Student: The target is a YokE-like PH domain-containing protein from Macrococcus.

Target sequence: MNKFRQITASELFPTEQLGPEIYGTVHFQVGETSEFSGAYITTNERLFMNVDMGEKVYERVVGYNEMNDASLTDDGVLLDFHMGGIPMTNITKGDAEEFVDFVNHQIEKVKERQNKV

Starting minibinder: SFKLELRIRLFAISFLLSMFLQDMKEAEEKGKSEKEKEKIRKKYKKLLKINIKSTIKFIKEEIKKNQ

Here is the predicted structure of the unmutated complex.
């Protein structure tokens, strides 16, 4: 049973299309706990990060202009943002290489637009 | 590595702040009392203190290793 909500068409911008997604274990410290189930869902405009904290699922929406890159690691995927990074391990659903390639493609598109301004 | 671990810890603080804003926005939309909102502020103040203290300890330990 999927505990993460699905993104509805009403949430998307008119030109926005869903891309790859991955599910795994997200690593960051919240009090005494440092491992959480998570789902990253991409679109051609933004990245939806969902983290299951037990009592509820917390969502963060991130623009590709806030990211440096995504990379494959020995254990999964590392997302690198301007303000820091977050690893995901034990990917149980989705294709990590496809996800990383898609995210990096979107980041490059945004960088090209910013450099032309 | 030290730089990578520090960046992971910084993201954790950023995400905690995002969680705080989400909980406060939900409380406002649901008409929660000021007492209930203050509970949320205290929760995240505690969580942020733990993260910051852990990060400072990490930095101090890395400085010792490189003497």
């Amino acid at each position: 049973m999927n505990k993460f909500r699905q993104i509805t068409a009403s949430e998307l911008f008119p030109t926005e299309q869903l891309g790859p997604e991955i599910y795994g274990t997200v690593h960051f410290q919240v009090g005494e706990t440092s491992e959480f189930s998570g789902a990253y869902i991409t679109t051609n405009e933004r990245l939806f990060m969902n983290v299951d904290m037990g009592e509820k699922v917390y969502e963060r929406v991130v623009g590709y202009n806030e990211m440096n890159d995504a990379s494959l690691t020995d254990d999964g995927v590392l997302l690198d943002f301007h303000m820091g990074g977050i690893p995901m391990t034990n990917i149980t659903k989705g294709d990590a290489e496809e996800f990383v390639d898609f995210v990096n493609h979107q980041i490059e598109k945004v960088k090209e637009r910013q450099n032309k301004v | 590595s030290f730089k990578l671990e520090l960046r992971i810890r910084l993201f954790a603080i950023s995400f905690l702040l995002s969680m705080f804003l989400q909980d406060m926005k939900e409380a406002e939309e649901k008409g929660k009392s000021e007492k209930e909102k203050e509970k949320i502020r205290k929760k995240y103040k505690k969580l942020l203190k733990i993260n910051i203290k852990s990060t400072i300890k990490f930095i101090k330990e890395e400085i010792k290793k490189n003497q």

All structures and binding effects here are computed, and only experiments could confirm them.

What does the swap S18W do in the binder's first helix?

Tutor: It gives a better predicted binder. Serine only grazes the target's E59 and R60, whereas tryptophan lies against both and Y58. Covering this strand probably outweighs the loss of hydrogen bonds from binder S14 and Q22. This variant becomes the reference, the best design so far, on which the next swap is made.

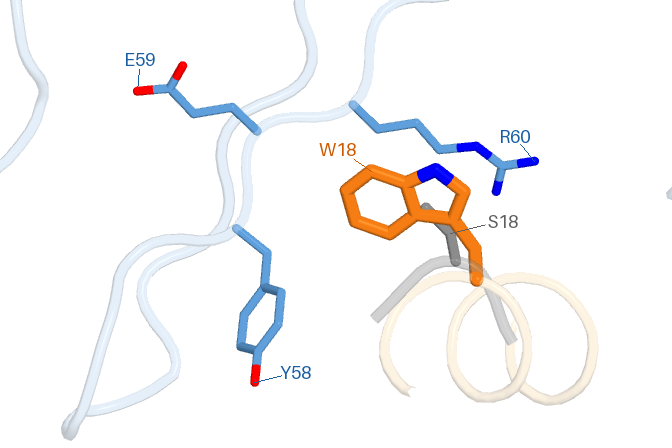
S18W beside target Y58, E59 and R60, with the old side chain gray, the new one orange and target residues blue. Dashes in these pictures mark polar contacts in a single prediction; a bond that most other predictions lack is treated as absent in the text.

Student: What about R7S?

Tutor: It is predicted to be harmless. The binder gives up a salt bridge to target D80 and a hydrogen bond to the F81 backbone, but still bonds to the G85 backbone. The arginine side chain seems dispensable, though with no gain the reference stays.

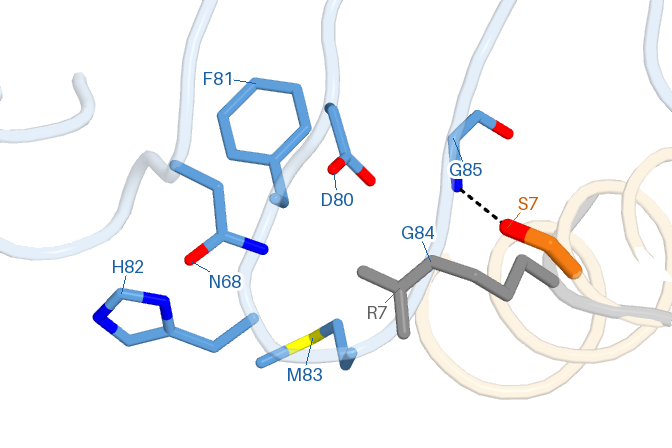
R7S near target D80, F81 and G85.

Student: And L4F, F11N and D23P together?

Tutor: This variant is expected to be a far weaker binder and is dropped. In the reference, L4 touches target L78, F11 nestles among target M49, F81 and I86, and D23 pairs with target K56. The variant cannot be placed reliably, so its contacts are unknown. Asparagine may suit that greasy patch poorly, and proline may disrupt the helix, but no swap is isolated.

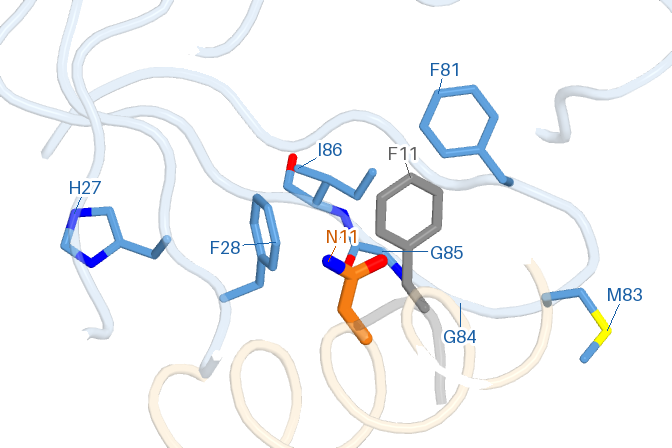
F11N near target F28, F81 and I86.

Student: How do R7W, L16W and M19L fare?

Tutor: They make a much poorer predicted binder, so the reference holds. Beforehand, R7 pairs with target D80, L16 meets target V30, and M19 rests against target M53 and Y58. Afterwards, there is no dependable binding geometry. The bulky tryptophans might crowd the interface, but that is conjecture.

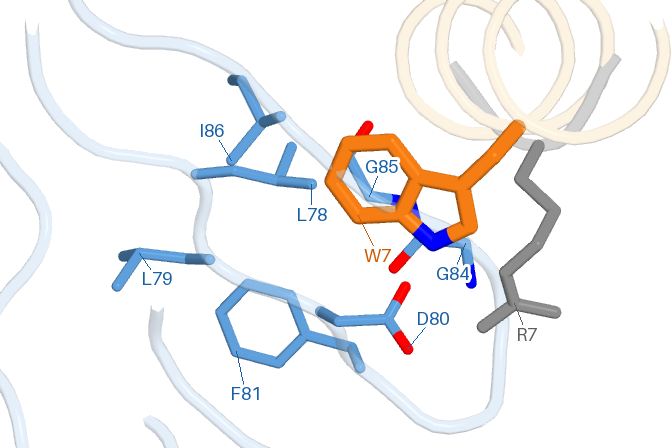
R7W near target D80, F81 and G85, with the variant laid onto the earlier design's pose.

Student: What happens with L10F, L16F and E26K?

Tutor: The combination is predicted to be very harmful and is discarded. The phenylalanines keep the leucines' partners, with F10 skimming target M83 and F16 against target V30. Reversing the charge at binder position 26 removes the salt bridge to target K56, and binder W18 loses target Y58. Repulsion or added bulk could contribute, but their effects cannot be separated.

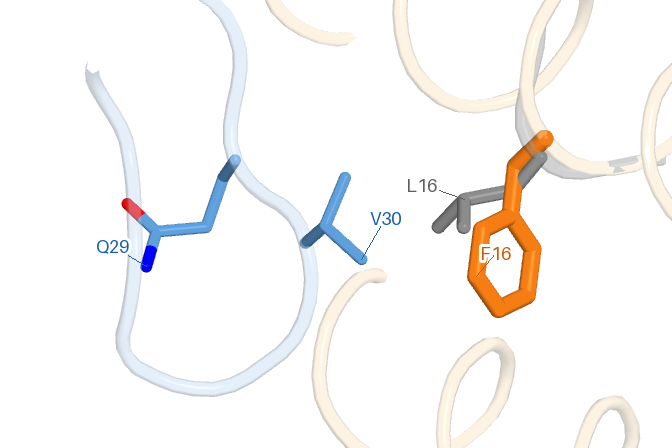
L16F beside target Q29 and V30.

Student: And R7Q, F11Y and M19L?

Tutor: That variant is expected to be a much weaker binder, leaving the reference in place. Its position on the target is uncertain, so the fate of the old contacts with target D80, F81 and M53 is unknown. Tyrosine would bring a hydroxyl into the nonpolar surroundings of binder F11, a plausible cost, although M19L and R7Q may share the blame.

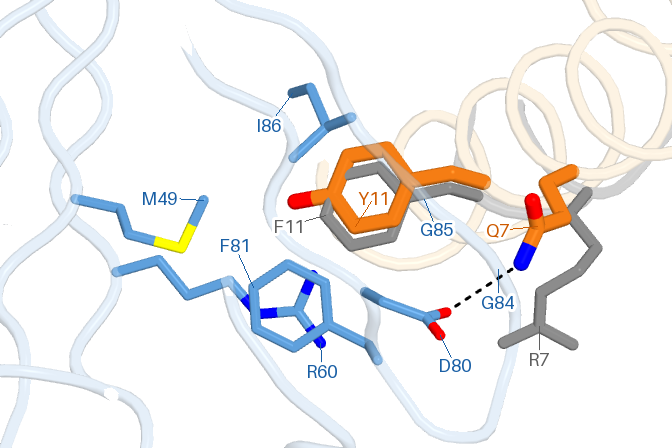
F11Y and R7Q near target M49, R60, D80 and F81.

Student: What does S14D do?

Tutor: It is predicted to be helpful. Serine sits at the edge of contact with target R60 and M83, while aspartate forms a salt bridge with R60 and settles against M83. A negative charge beside the arginine likely explains the gain. D14 joins W18 in the reference.

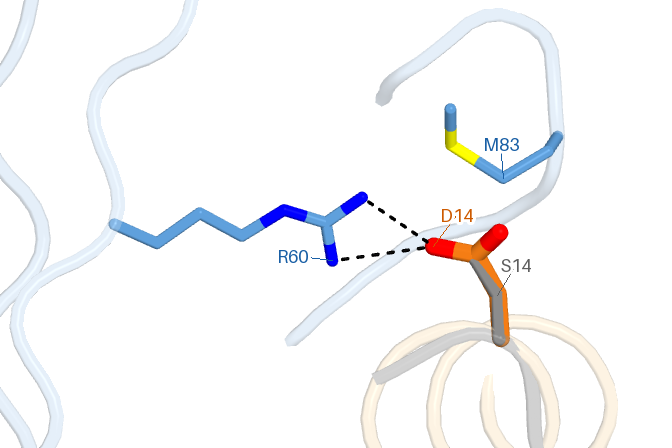
S14D beside target R60 and M83.

Student: How about L10S?

Tutor: The variant is an equally good predicted binder. Leucine hardly reaches target M83, and serine hydrogen-bonds to its backbone. Binder N51 and S54 also gain hydrogen bonds to target G31 and Q29, respectively. These additions bring no clear advantage, so the reference keeps L10.

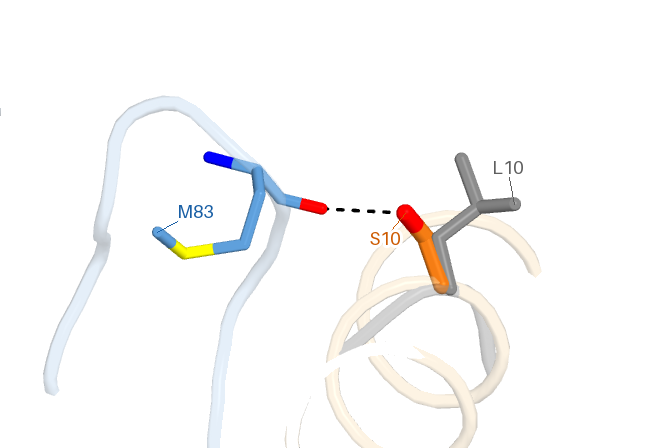
L10S beside target M83.

Student: What comes of D23F?

Tutor: It yields a far poorer predicted binder and is not kept. Aspartate makes a salt bridge with target K56 and a hydrogen bond with Y58. Phenylalanine touches both but can form neither bond, and binder W18 loses its contact with Y58. The cost may come from disturbing the arrangement around that tyrosine.

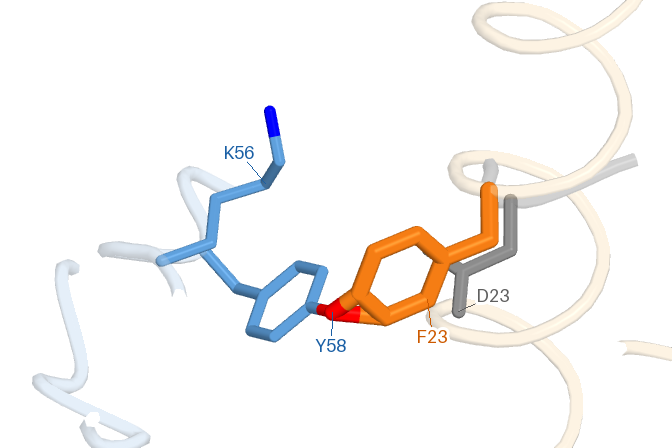
D23F beside target K56 and Y58.

Student: What if R7S and L10S are combined with A12S?

Tutor: This variant is expected to be a stronger binder, and all three swaps enter the reference. Alanine touches target F28; S12 keeps that contact, reaches Q29 and hydrogen-bonds to its backbone. S7 and S10 bond to the target backbone at G85 and M83. Binder I8 and F11 now meet F28 too, and binder R9 bonds to Q29, while L16 leaves target V30. Since R7S and L10S are each neutral alone, A12S is a tempting explanation, but the gain could depend on the combination.

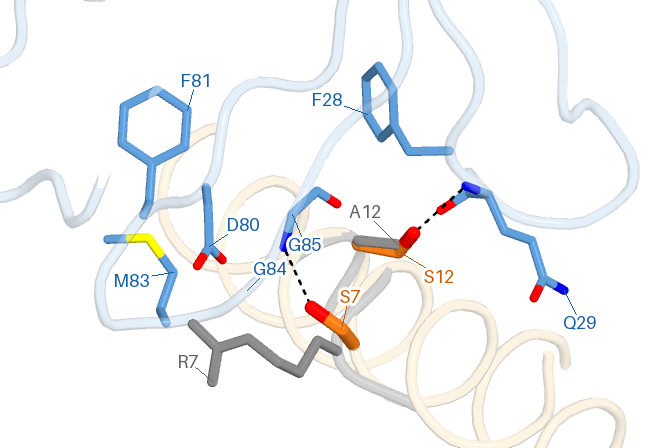
R7S and A12S near target F28, Q29, D80 and G85.

Student: What about W18Y?

Tutor: It is predicted to be harmless. Tyrosine still lies along target E59 and R60 and adds a hydrogen bond to the E59 backbone. It loses target Y58, which binder F15 picks up. Either aromatic ring seems able to cover this strand, and the reference retains W18.

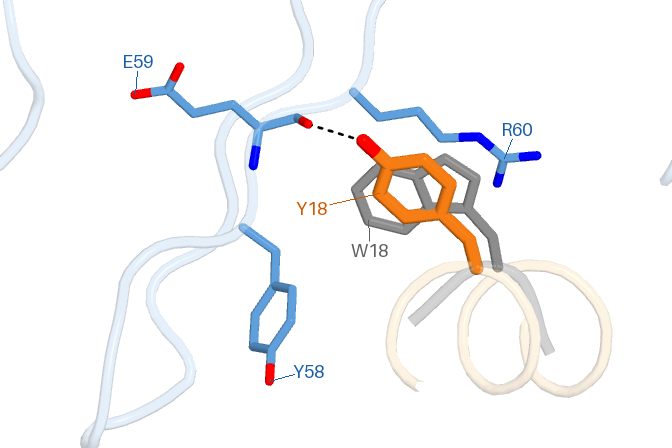
W18Y beside target Y58, E59 and R60.

Student: And W18Y together with F15N and M19F?

Tutor: That is a poorer predicted binder, so it is set aside. N15 keeps target F28 and hydrogen-bonds to R60, but gives up phenylalanine's contacts with V51 and M53. Y18 touches only R60, F19 trades target V30 for F28, and binder F11 loses target F28 and M49. Thinner hydrophobic packing is a likely cause, though neither F15N nor M19F is tested alone.

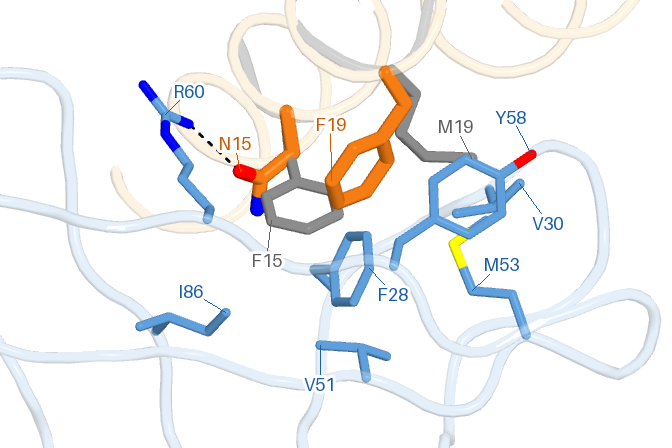
F15N and M19F near target F28, V51, M53 and Y58.

Student: Does E26D change anything?

Tutor: The variant is expected to bind about as well. The shorter side chain loses the salt bridge with target K56 and finds no lasting partner, suggesting that this bridge contributes little. E26 stays in the reference.

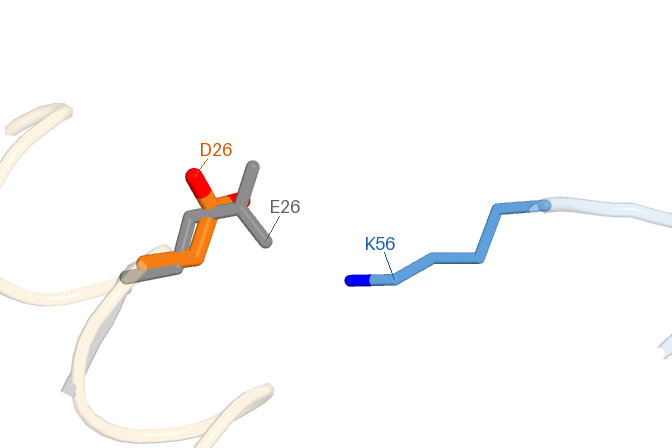
E26D near target K56.

Student: What about Y44S, in the binder's second helix?

Tutor: That swap is predicted to be harmless. Tyrosine hydrogen-bonds to target Y58, whereas serine makes no consistent contact. The bond appears optional, and the reference is unchanged.

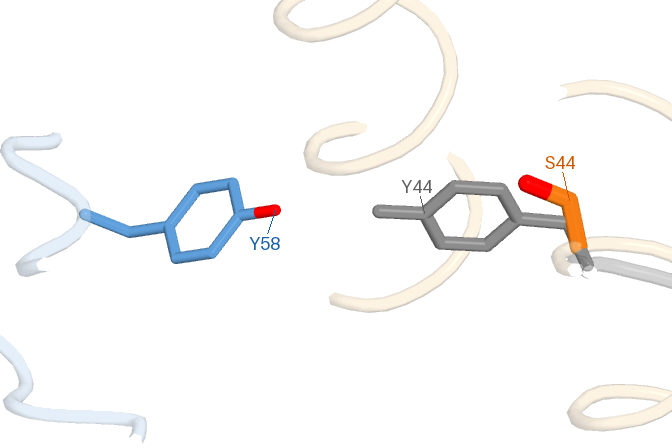
Y44S near target Y58.

Student: How does F11D fare?

Tutor: It is predicted to be severely harmful, so F11 stays. The ring fits among target F28, M49, F81 and the stretch from M83 to I86. Aspartate keeps only G84 from that set and gains a salt bridge with target R60. The new charge pair apparently cannot replace the hydrophobic burial.

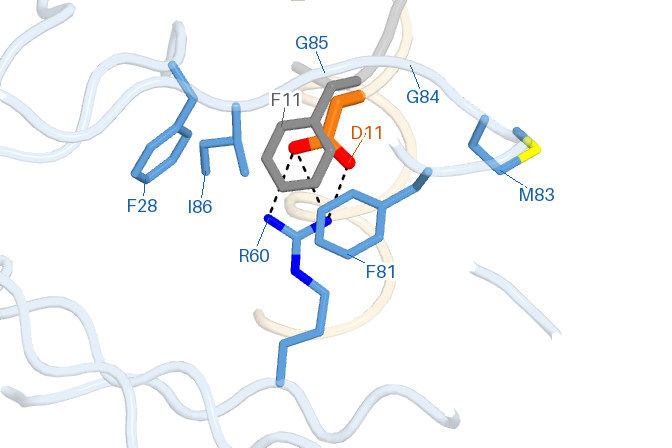
F11D near target F28, R60, F81 and G84.

Student: And D23W?

Tutor: It gives a comparable predicted binder and is not carried forward. Tryptophan loses the salt bridge to target K56 but still hydrogen-bonds to Y58. Binder K43, Y44 and L47 also lose contacts, at no evident cost. The missing bridge alone therefore seems unlikely to explain D23F. Bonding to Y58, which aspartate and tryptophan manage and phenylalanine does not, fits better, although the two swaps start from different references.

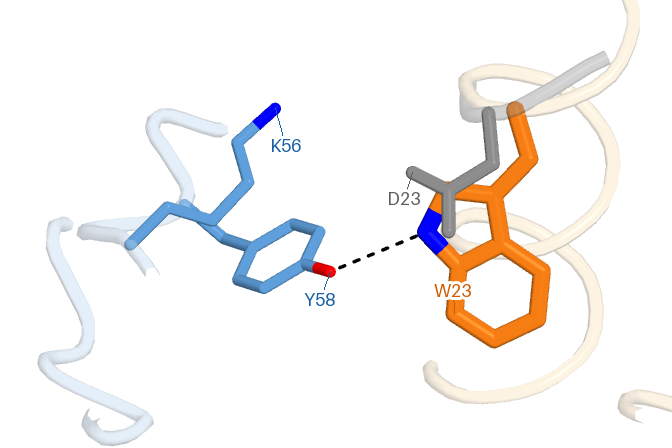
D23W beside target K56 and Y58.

Student: Which design is best overall?

Tutor: The reference carrying R7S, L10S, A12S, S14D and S18W, which is expected to be a far stronger binder than the start and has a confidently modelled interface.

Final sequence: SFKLELSIRSFSIDFLLWMFLQDMKEAEEKGKSEKEKEKIRKKYKKLLKINIKSTIKFIKEEIKKNQ

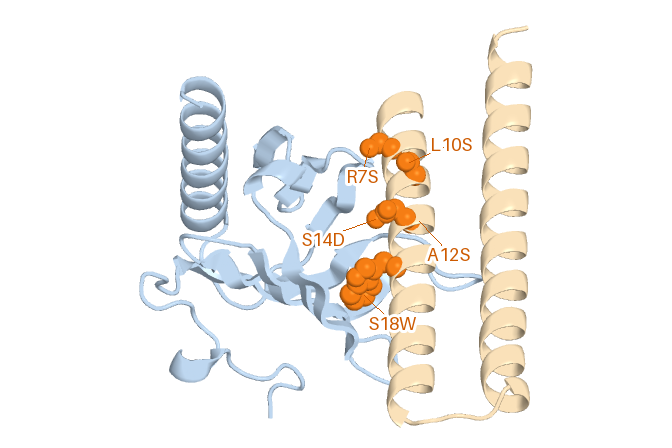
The final complex, with the target pale blue, the binder pale orange and side chains that differ from the start as orange spheres.

Student: So what does this target want from a binder?

Tutor: The predictions favor a first helix with a hydrophobic center. Binder F11 has the clearest support, with F15 and M19 beside it implicated only through combined swaps. Around that center, they favor an aromatic ring at position 18, an acid at 14 facing target R60, and a side chain at 23 that can hydrogen-bond to target Y58. Serines at 7, 10 and 12, which reach the target backbone, are favored as a set, while the bonds made by the side chains of binder R7, E26 and Y44 each look dispensable. The predictions argue against a charge at 11, phenylalanine at 23 and, less certainly, neutral polar groups at 11 or 15.